# Designing a Minibinder Against a Bacterial Four-Helix Bundle

The target was a four-helix bundle protein from a Lentimicrobiaceae bacterium.

Target sequence: MRNYRSYDFWKDSLILAKTIYQLTDSFPKYDAIINQMQRAAISIPSNIAEGSSRSSLNDFARYLEISIGSLYELETQIELSYMLKYINKTEYNDLIVNIQSIEKRLHSFIKKIRSIN

Against it stood a designed minibinder of 66 residues, three helices joined by loops.

Starting binder: SEIEKENKALEKELYQLYKKLIRLLMDPNIDDKKFDKTAKEAKEAKKKLKKNGVKPFTFEDAEAAS

Backbone model:
């Protein structure tokens, strides 16, 4: 039985999603990137939680891979947001460090699951 | 027989090792060294059972039983 609420990568990804919602409040209104970033951000903790309900760790790992995909999507959107000057250098650096920290922990966890099977 | 006793001990050991791996993966402060050591021990026990012609208890079986 997996308690997804105890995983640091779930907690941090939920905080990241909150940060993205707050960040995009300052973006130009009606910019399509707003909804796309918010959707990618919420998908990360959502798939961790959904994967935790699966009967096997291999199924859990598959859902964690979906979350990594959403992290890559969000990372690309953060890069674009910086290029468009929607976010400043400090916001960009903090978000990239945060995203990459979560990616590393998800990859490490999946690697452990895969190493047993 | 002695082989049958060895196989039963190996099956019990493998099940306990899998339970430990499950607990280690649920710990938010996972100990990489302890995980790797436990995984190696499980691999060795599984290998011995296969050599003896016994189908080893799988990690998925341990998940279902826990």
């Amino acid at each position: 039985m997996r308690n997804y609420r105890s995983y640091d990568f779930w907690k941090d990804s939920l905080i990241l999603a909150k940060t993205i919602y707050q960040l995009t409040d300052s973006f130009p209104k009606y910019d399509a990137i707003i909804n796309q970033m918010q959707r990618a951000a919420i998908s990360i903790p959502s798939n961790i939680a959904e994967g935790s309900s699966r009967s096997s760790l291999n199924d859990f790992a598959r859902y964690l891979e979906i979350s990594i995909g959403s992290l890559y999507e969000l990372e690309t959107q953060i890069e674009l947001s910086y290029m468009l000057k929607y976010i400043n250098k400090t916001e960009y650096n903090d978000l990239i460090v945060n995203i990459q920290s979560i990616e590393k922990r998800l990859h490490s966890f999946i690697k452990k699951i895969r190493s047993i099977n | 027989s002695e082989i049958e006793k060895e196989n039963k001990a190996l099956e019990k050991e493998l099940y306990q090792l899998y339970k430990k791996l499950i607990r280690l993966l649920m710990d938010p402060n996972i100990d990489d060294k302890k995980f790797d050591k436990t995984a190696k021990e499980a691999k060795e026990a599984k290998k011995k059972l296969k050599k003896n012609g016994v189908k080893p208890f799988t990690f998925e079986d341990a998940e279902a039983a826990s």

## The site

The starting binder lay against the end of the target's chain, from Phe109 to Ile116, with Arg2, Ser56 and Leu57 nearby. From helix 1, binder Leu21 sat on target Ile116, Leu25 on Phe109 and Lys112, and Met26 on Arg2. From helix 2, Asp32 formed a salt bridge with target Lys112, and Phe35 covered Lys112 and Ile116. From helix 3, Phe59 touched target Leu57 and Ile116, while Glu63 paired with Arg2.

All the structures here, and every gain or loss in binding, were computed; nothing was measured at the bench. Each mutant was built on the running best and compared with it.

## Helix 1 and helix 3

The first mutant joined Met26Ala + Glu63Ile, and it scored level with the running best, which stayed in place. Met26 had rested on target Arg2; Ala26 instead made a hydrogen bond from its own backbone to Ser6. Glu63 had paired with Arg2 and touched Ser56 and Leu57, whereas Ile63 met Met1. Perhaps that new hydrophobic contact offset the lost charge pair.

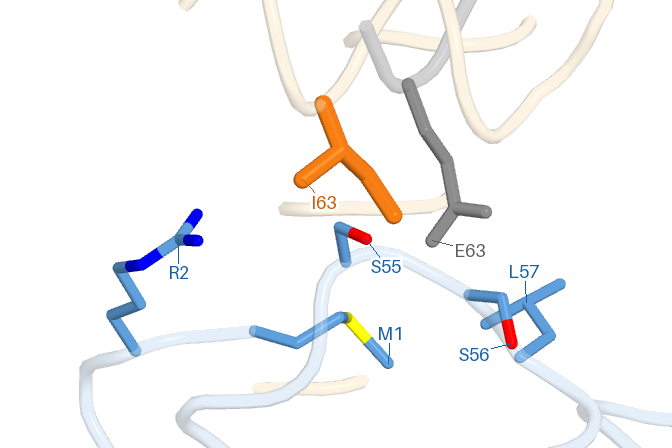
Glu63Ile, with the old side chain in gray, the new one in orange, and target residues including Met1, Arg2 and Leu57 in blue. These views use one predicted model apiece and draw its polar contacts as dashes; the text counts only contacts that most of the models share.

Next came Leu25Ala + Phe59Tyr, which scored below the running best and was dropped. Leu25 had covered target Phe109 and Lys112, and Phe59 had covered Leu57 and Ile116. The model gave no trustworthy placement for the mutant, so its new contacts could not be read. Alanine was probably too small to fill leucine's place.

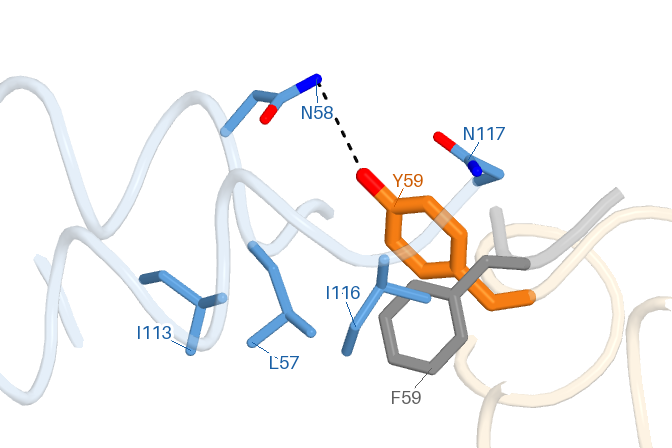
Phe59Tyr, with target residues Leu57, Ile113 and Ile116 among those drawn.

Leu25Trp + Glu63Asn went the other way in size at position 25. It too underperformed in silico, and the running best stood. Again the predicted pose was unreliable, leaving the fate of Leu25's contacts and of the Glu63 pairing with target Arg2 unknown. Tryptophan may simply have been too bulky where leucine had fitted.

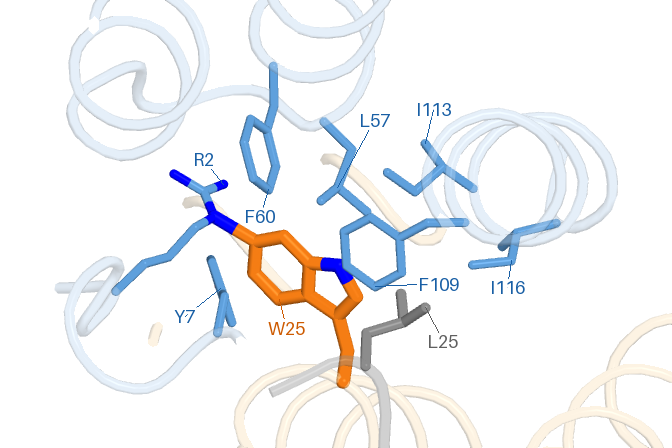
Leu25Trp, with target residues Leu57, Phe109 and Ile113 among those drawn.

Leu25Arg + Phe59Glu put charge at two hydrophobic positions. The pair was predicted to diminish binding and was not kept. No dependable pose emerged. One likely problem was Arg25 itself, a positive side chain placed where leucine had touched the equally positive target Lys112.

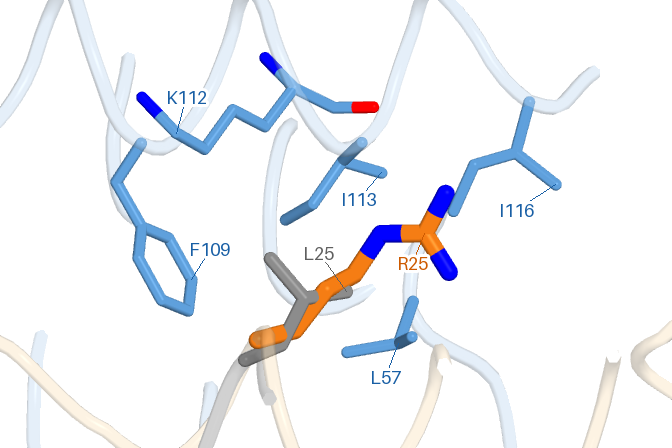
Leu25Arg laid onto the earlier design's pose, with target residues Phe109, Lys112 and Ile116 among those drawn.

## Helix 2 against the end of the target

Phe35Trp + Phe59Gln changed two aromatic residues, and predicted affinity hardly moved; the running best was retained. Trp35 kept Phe35's contacts with target Lys112 and Ile116, plausibly because one flat aromatic ring can stand in for another. Gln59 held on to Ile116 but let go of Leu57. Elsewhere, binder Glu60 gained a hydrogen bond to target Asn58, and Glu63 lost its salt bridge with Arg2.

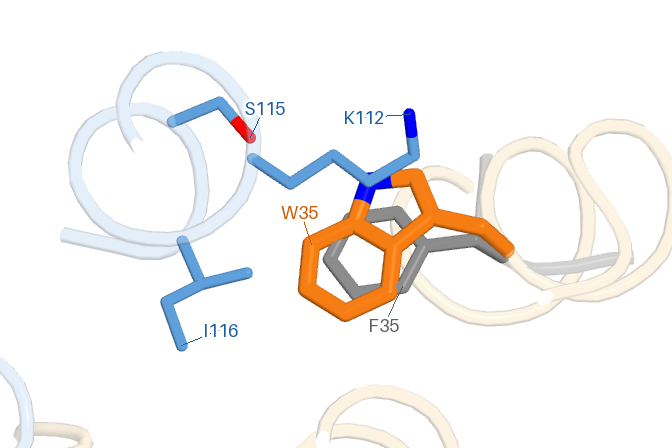
Phe35Trp, with target residues Lys112, Ser115 and Ile116.

With Tyr18His + Asp32Gly, the mutant was expected to be a weaker binder, so it was set aside. Tyr18 had only grazed target Ile116, but Asp32 had held a salt bridge with Lys112. The mutant's pose was too uncertain to read. Glycine has no side chain, so it could not have replaced that charge pair, a likely part of the loss.

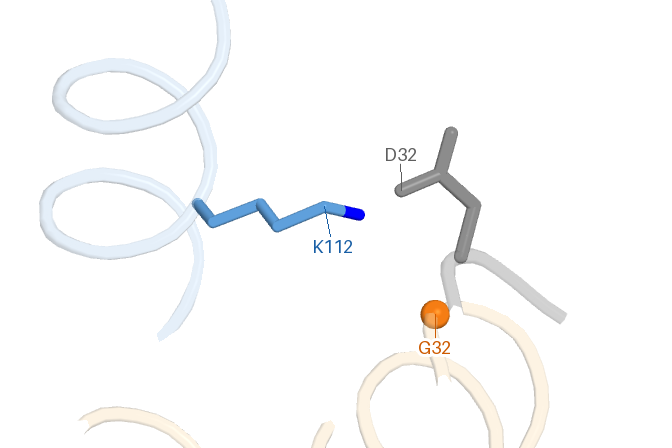
Asp32Gly, with target residue Lys112.

Phe35Gln + Phe59Ile scored below the running best and was rejected. Both phenylalanines had covered target Ile116, with Phe35 also on Lys112 and Phe59 on Leu57. No firm pose was predicted for the replacements. Polar glutamine was probably a poor stand-in for an aromatic ring against Ile116.

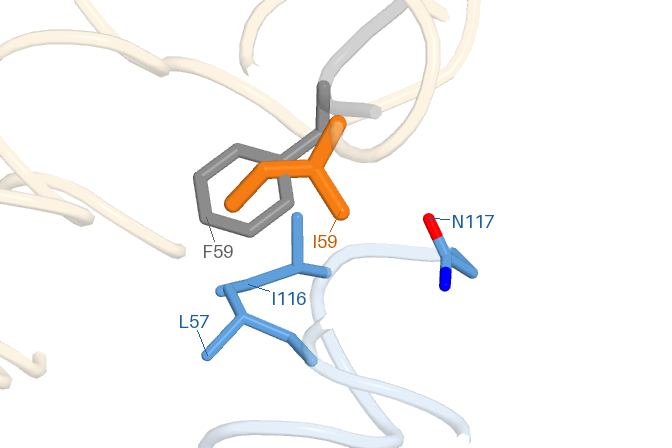
Phe59Ile, with target residues Leu57, Ile116 and Asn117.

Then Pro28Phe + Glu63Lys paired a loop mutation with one on helix 3. Predicted affinity decreased, and the running best was unchanged. Pro28 had made slight contact with target Ser6 and Asp8. The mutant could not be placed with confidence, but Lys63 would have brought a positive charge to the spot where Glu63 had paired with positive Arg2, so repulsion was a reasonable suspicion.

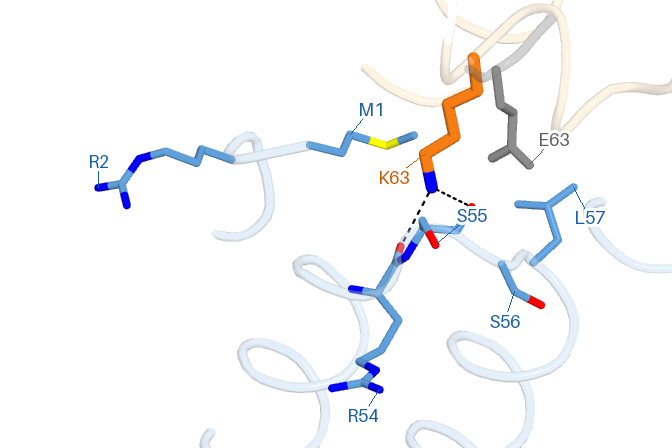
Glu63Lys, with target residues Arg2, Ser56 and Leu57 among those drawn.

Phe35Asp + Glu63Asp also underperformed in silico and went no further. Its pose was not reliable either. Asp63 kept the negative charge, but Asp35 replaced a large aromatic side chain with a small charged one, probably a bad match for hydrophobic Ile116 on the target.

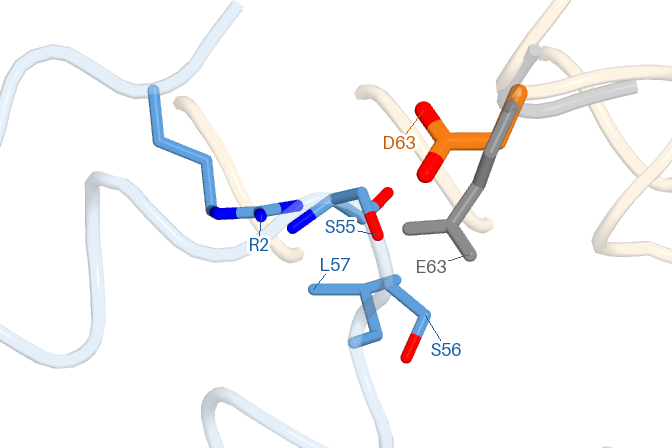
Glu63Asp laid onto the earlier design's pose, with target residues Arg2, Ser55, Ser56 and Leu57.

The same Glu63Asp returned beside a helix 1 mutation, in Leu21Trp + Glu63Asp. This mutant, too, was expected to be a weaker binder and was discarded. Leu21 had sat on target Ile116, and how Trp21 would have sat there was left unresolved. Its extra bulk may have been hard to accommodate.

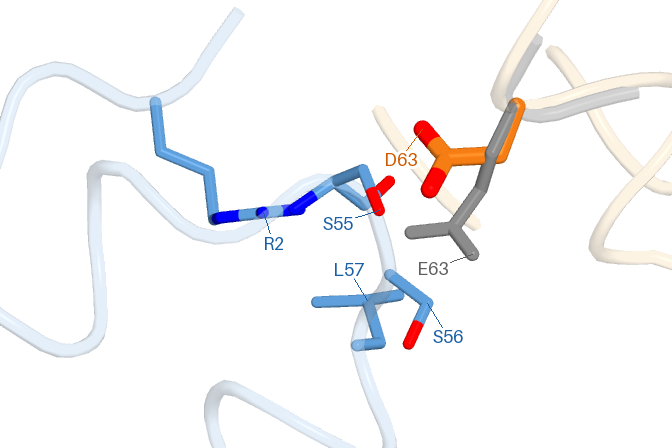
Glu63Asp laid onto the earlier design's pose, with target residues Arg2, Ser55, Ser56 and Leu57.

## From helix 1 to the far side of helix 2

Met26Lys + Lys43Arg outperformed its parent in silico and became the running best. Lys26 lost Met26's contact with target Arg2, perhaps because both now carried positive charge. Lys43 had made no lasting contact, while the side chain of Arg43 hydrogen-bonded to the backbone of target Ser115. Binder Leu25 also reached Ile113. Arg43 offered the clearest new contact, but the two mutations were never separated.

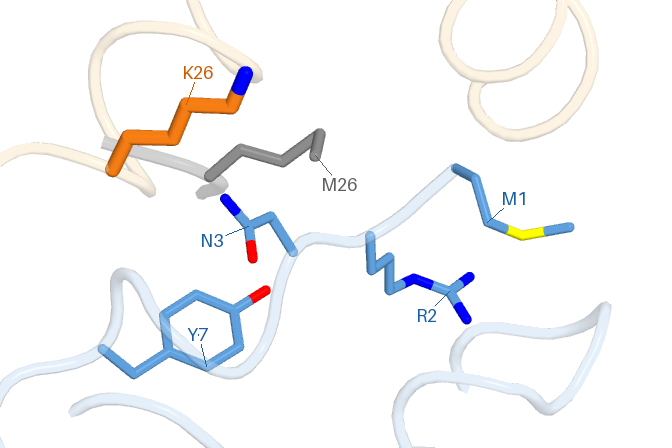
Met26Lys, with target residues Met1, Arg2, Asn3 and Tyr7.

On that new background, Lys46Leu + Phe59Leu scored below the running best and was not carried forward. Lys46 had lightly touched target Asn117, and Leu46 lost that contact, plausibly because its side chain is not polar. Leu59 kept Ile116 but lost Leu57. Binder Tyr18, Leu25 and Glu63 picked up contacts with Ile116, Leu57 and Ser56, while Glu60 lost a hydrogen bond to the backbone of Leu57. The gains did not rescue the prediction.

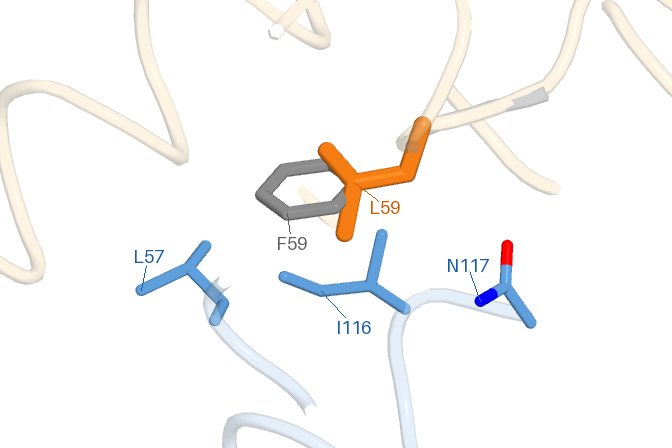
Phe59Leu, with the old binder laid onto the new pose and target residues Leu57, Ile116 and Asn117.

## The loop after helix 1, and the surfaces around it

Pro28Glu + Phe59Asp was predicted to boost binding, and it became the running best. Pro28 had touched target Asp8. Glu28 touched Asp8 and Phe9, hydrogen-bonded through its side chain to their backbones, and formed a salt bridge with Arg105. That opposite-charge pairing probably outweighed having Asp8's like charge close by.

At the other site, Asp59 gave up Ile116 but hydrogen-bonded to the backbone of target Leu57. Binder Leu25 gained Leu57 and a hydrogen bond from its own backbone to Tyr7, and Tyr18 gained Ile116. Glu60 lost its hydrogen bond to Leu57's backbone, and Glu63 its salt bridge with Arg2. Credit could not be divided between the two mutations.

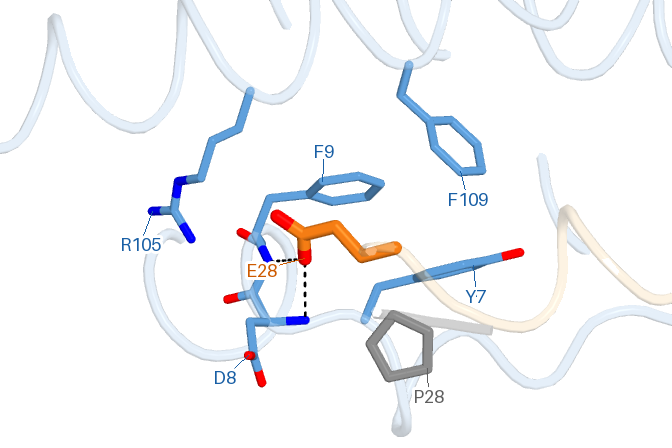
Pro28Glu, with the old binder laid onto the new pose and target residues including Asp8, Phe9 and Arg105.

Arg43Trp + Lys46Thr, on helix 2, scored far below the running best, which held. Arg43 had bonded to the backbone of target Ser115 and covered Ile116 and Asn117; Lys46 had hydrogen-bonded to Asn117. The mutant had no dependable pose. Both long, positive side chains were gone, and their replacements probably could not make the same polar contacts.

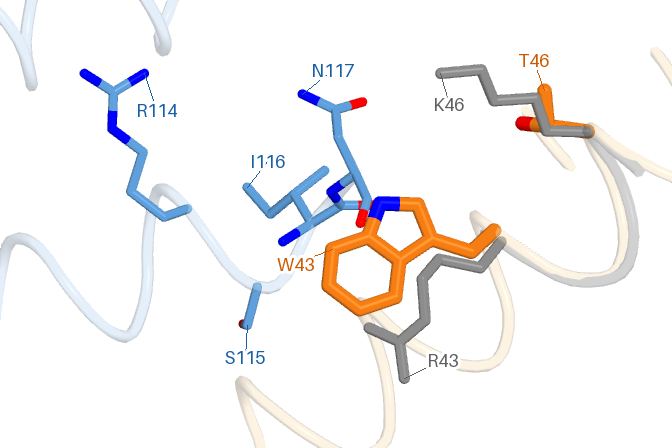
Arg43Trp + Lys46Thr laid onto the earlier design's pose, with target residues Arg114, Ser115, Ile116 and Asn117.

Ile22Pro + Glu28Pro was predicted to diminish binding severely and was dropped. Ile22 had only skimmed target Leu57, while Glu28 had engaged Asp8, Phe9 and Arg105. No pose could be trusted. Proline fits poorly within a helix, so Pro22 may have disturbed helix 1, while Pro28 removed the charge facing Arg105.

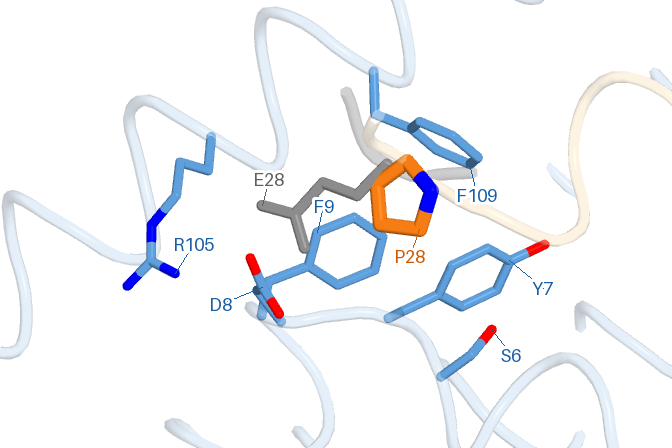
Glu28Pro, with target residues Asp8, Phe9 and Arg105 among those drawn.

In Ala39Val + Arg43Gly, predicted affinity decreased greatly, and the running best survived. Ala39 had made only faint contact with target Ser115 and Ile116. The new pose was unreadable, but Gly43 had no side chain with which to replace Arg43's contacts, a likely contributor.

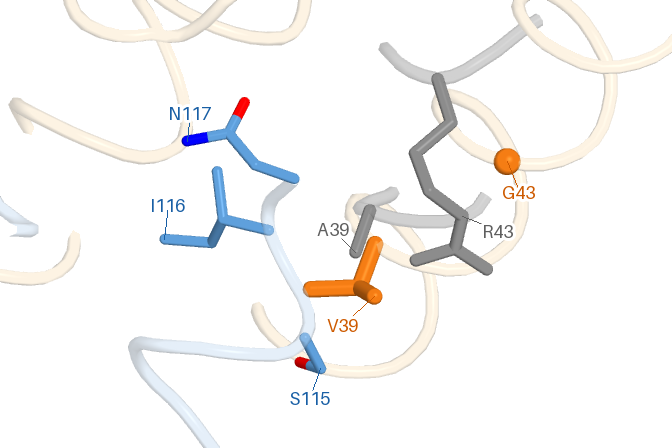
Arg43Gly + Ala39Val, with target residues Ser115, Ile116 and Asn117.

Ile22Tyr + Leu25Ala was expected to be a far weaker binder and was rejected. By now Leu25 touched target Leu57, Phe109 and Ile113, so alanine had more to replace than before. The pose was again unresolved, and lost side-chain bulk at position 25 was a plausible cause.

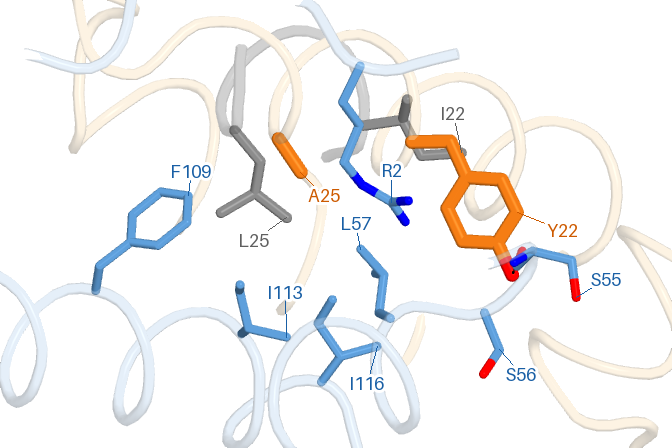
Leu25Ala + Ile22Tyr, with target residues Leu57, Phe109 and Ile113 among those drawn.

Glu41Lys + Phe57Met changed helix 2 and the loop before helix 3. It outperformed its parent in silico by a wide margin and became the running best. Yet neither position had a steady target contact before or after. The contacts did not explain the gain, and neither mutation could be credited alone.

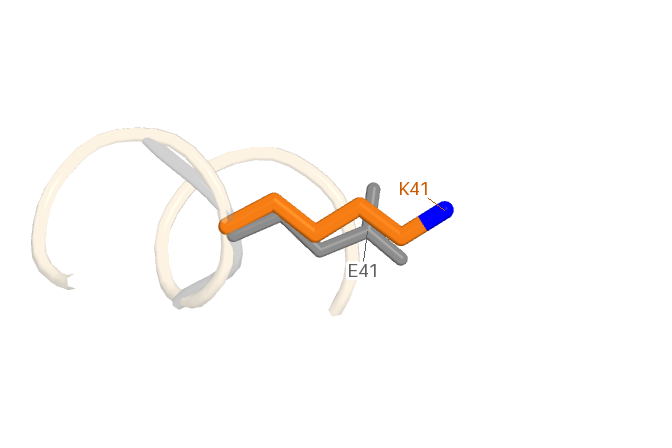
Glu41Lys, with no target residue close enough to be drawn.

## What this target wants from a binder

That mutant was the overall best, predicted to bind far better than the starting design. It carried Met26Lys, Pro28Glu, Glu41Lys, Lys43Arg, Phe57Met and Phe59Asp.

Final binder: SEIEKENKALEKELYQLYKKLIRLLKDENIDDKKFDKTAKKAREAKKKLKKNGVKPMTDEDAEAAS

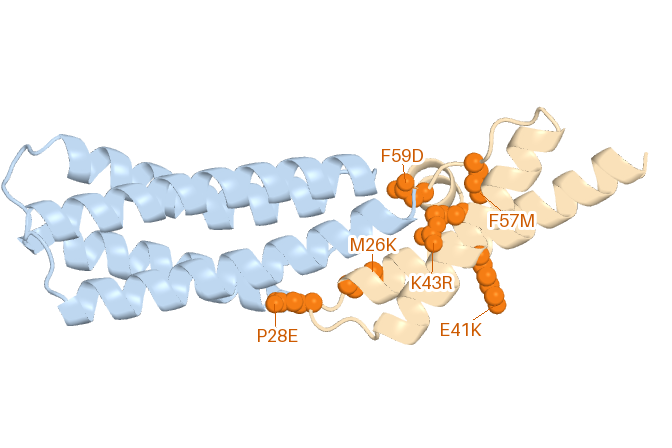
The whole final complex, with the target in pale blue, the binder in pale orange, and the side chains that differ from the start as orange spheres.

The predictions favored a hydrophobic core of binder Leu21, Leu25, Ile30 and Phe35 against target Leu57, Phe109, Lys112, Ile113 and Ile116. Position 25 seemed to want leucine: alanine, tryptophan and arginine all came with losses, though always beside a second mutation. Position 35 favored an aromatic ring, since tryptophan held level while glutamine and aspartate appeared in weaker mutants.

Around that core, charge and polarity mattered. Acidic Asp32 and Asp36 suited target Lys112, and Glu28 suited Arg105. Arg43 and Lys46 suited the polar backbone and Asn117 at the end of the target's chain; replacing either accompanied a loss.

Helix 3 called for more caution. Asp59 came with a gain and glutamine was tolerated, but glutamate, tyrosine, isoleucine and leucine appeared in weaker mutants, so negative charge alone was not the rule. Glu63 looked less essential, because its salt bridge with target Arg2 could vanish without a predicted penalty, although lysine there remained a poor bet.

The predictions advised against shrinking or charging position 25, stripping the side chain from position 43, and putting proline into helix 1. Most mutations were tested in pairs, so these remain leanings, not proofs. Positions away from the interface also deserved testing, even when the contacts could not say why.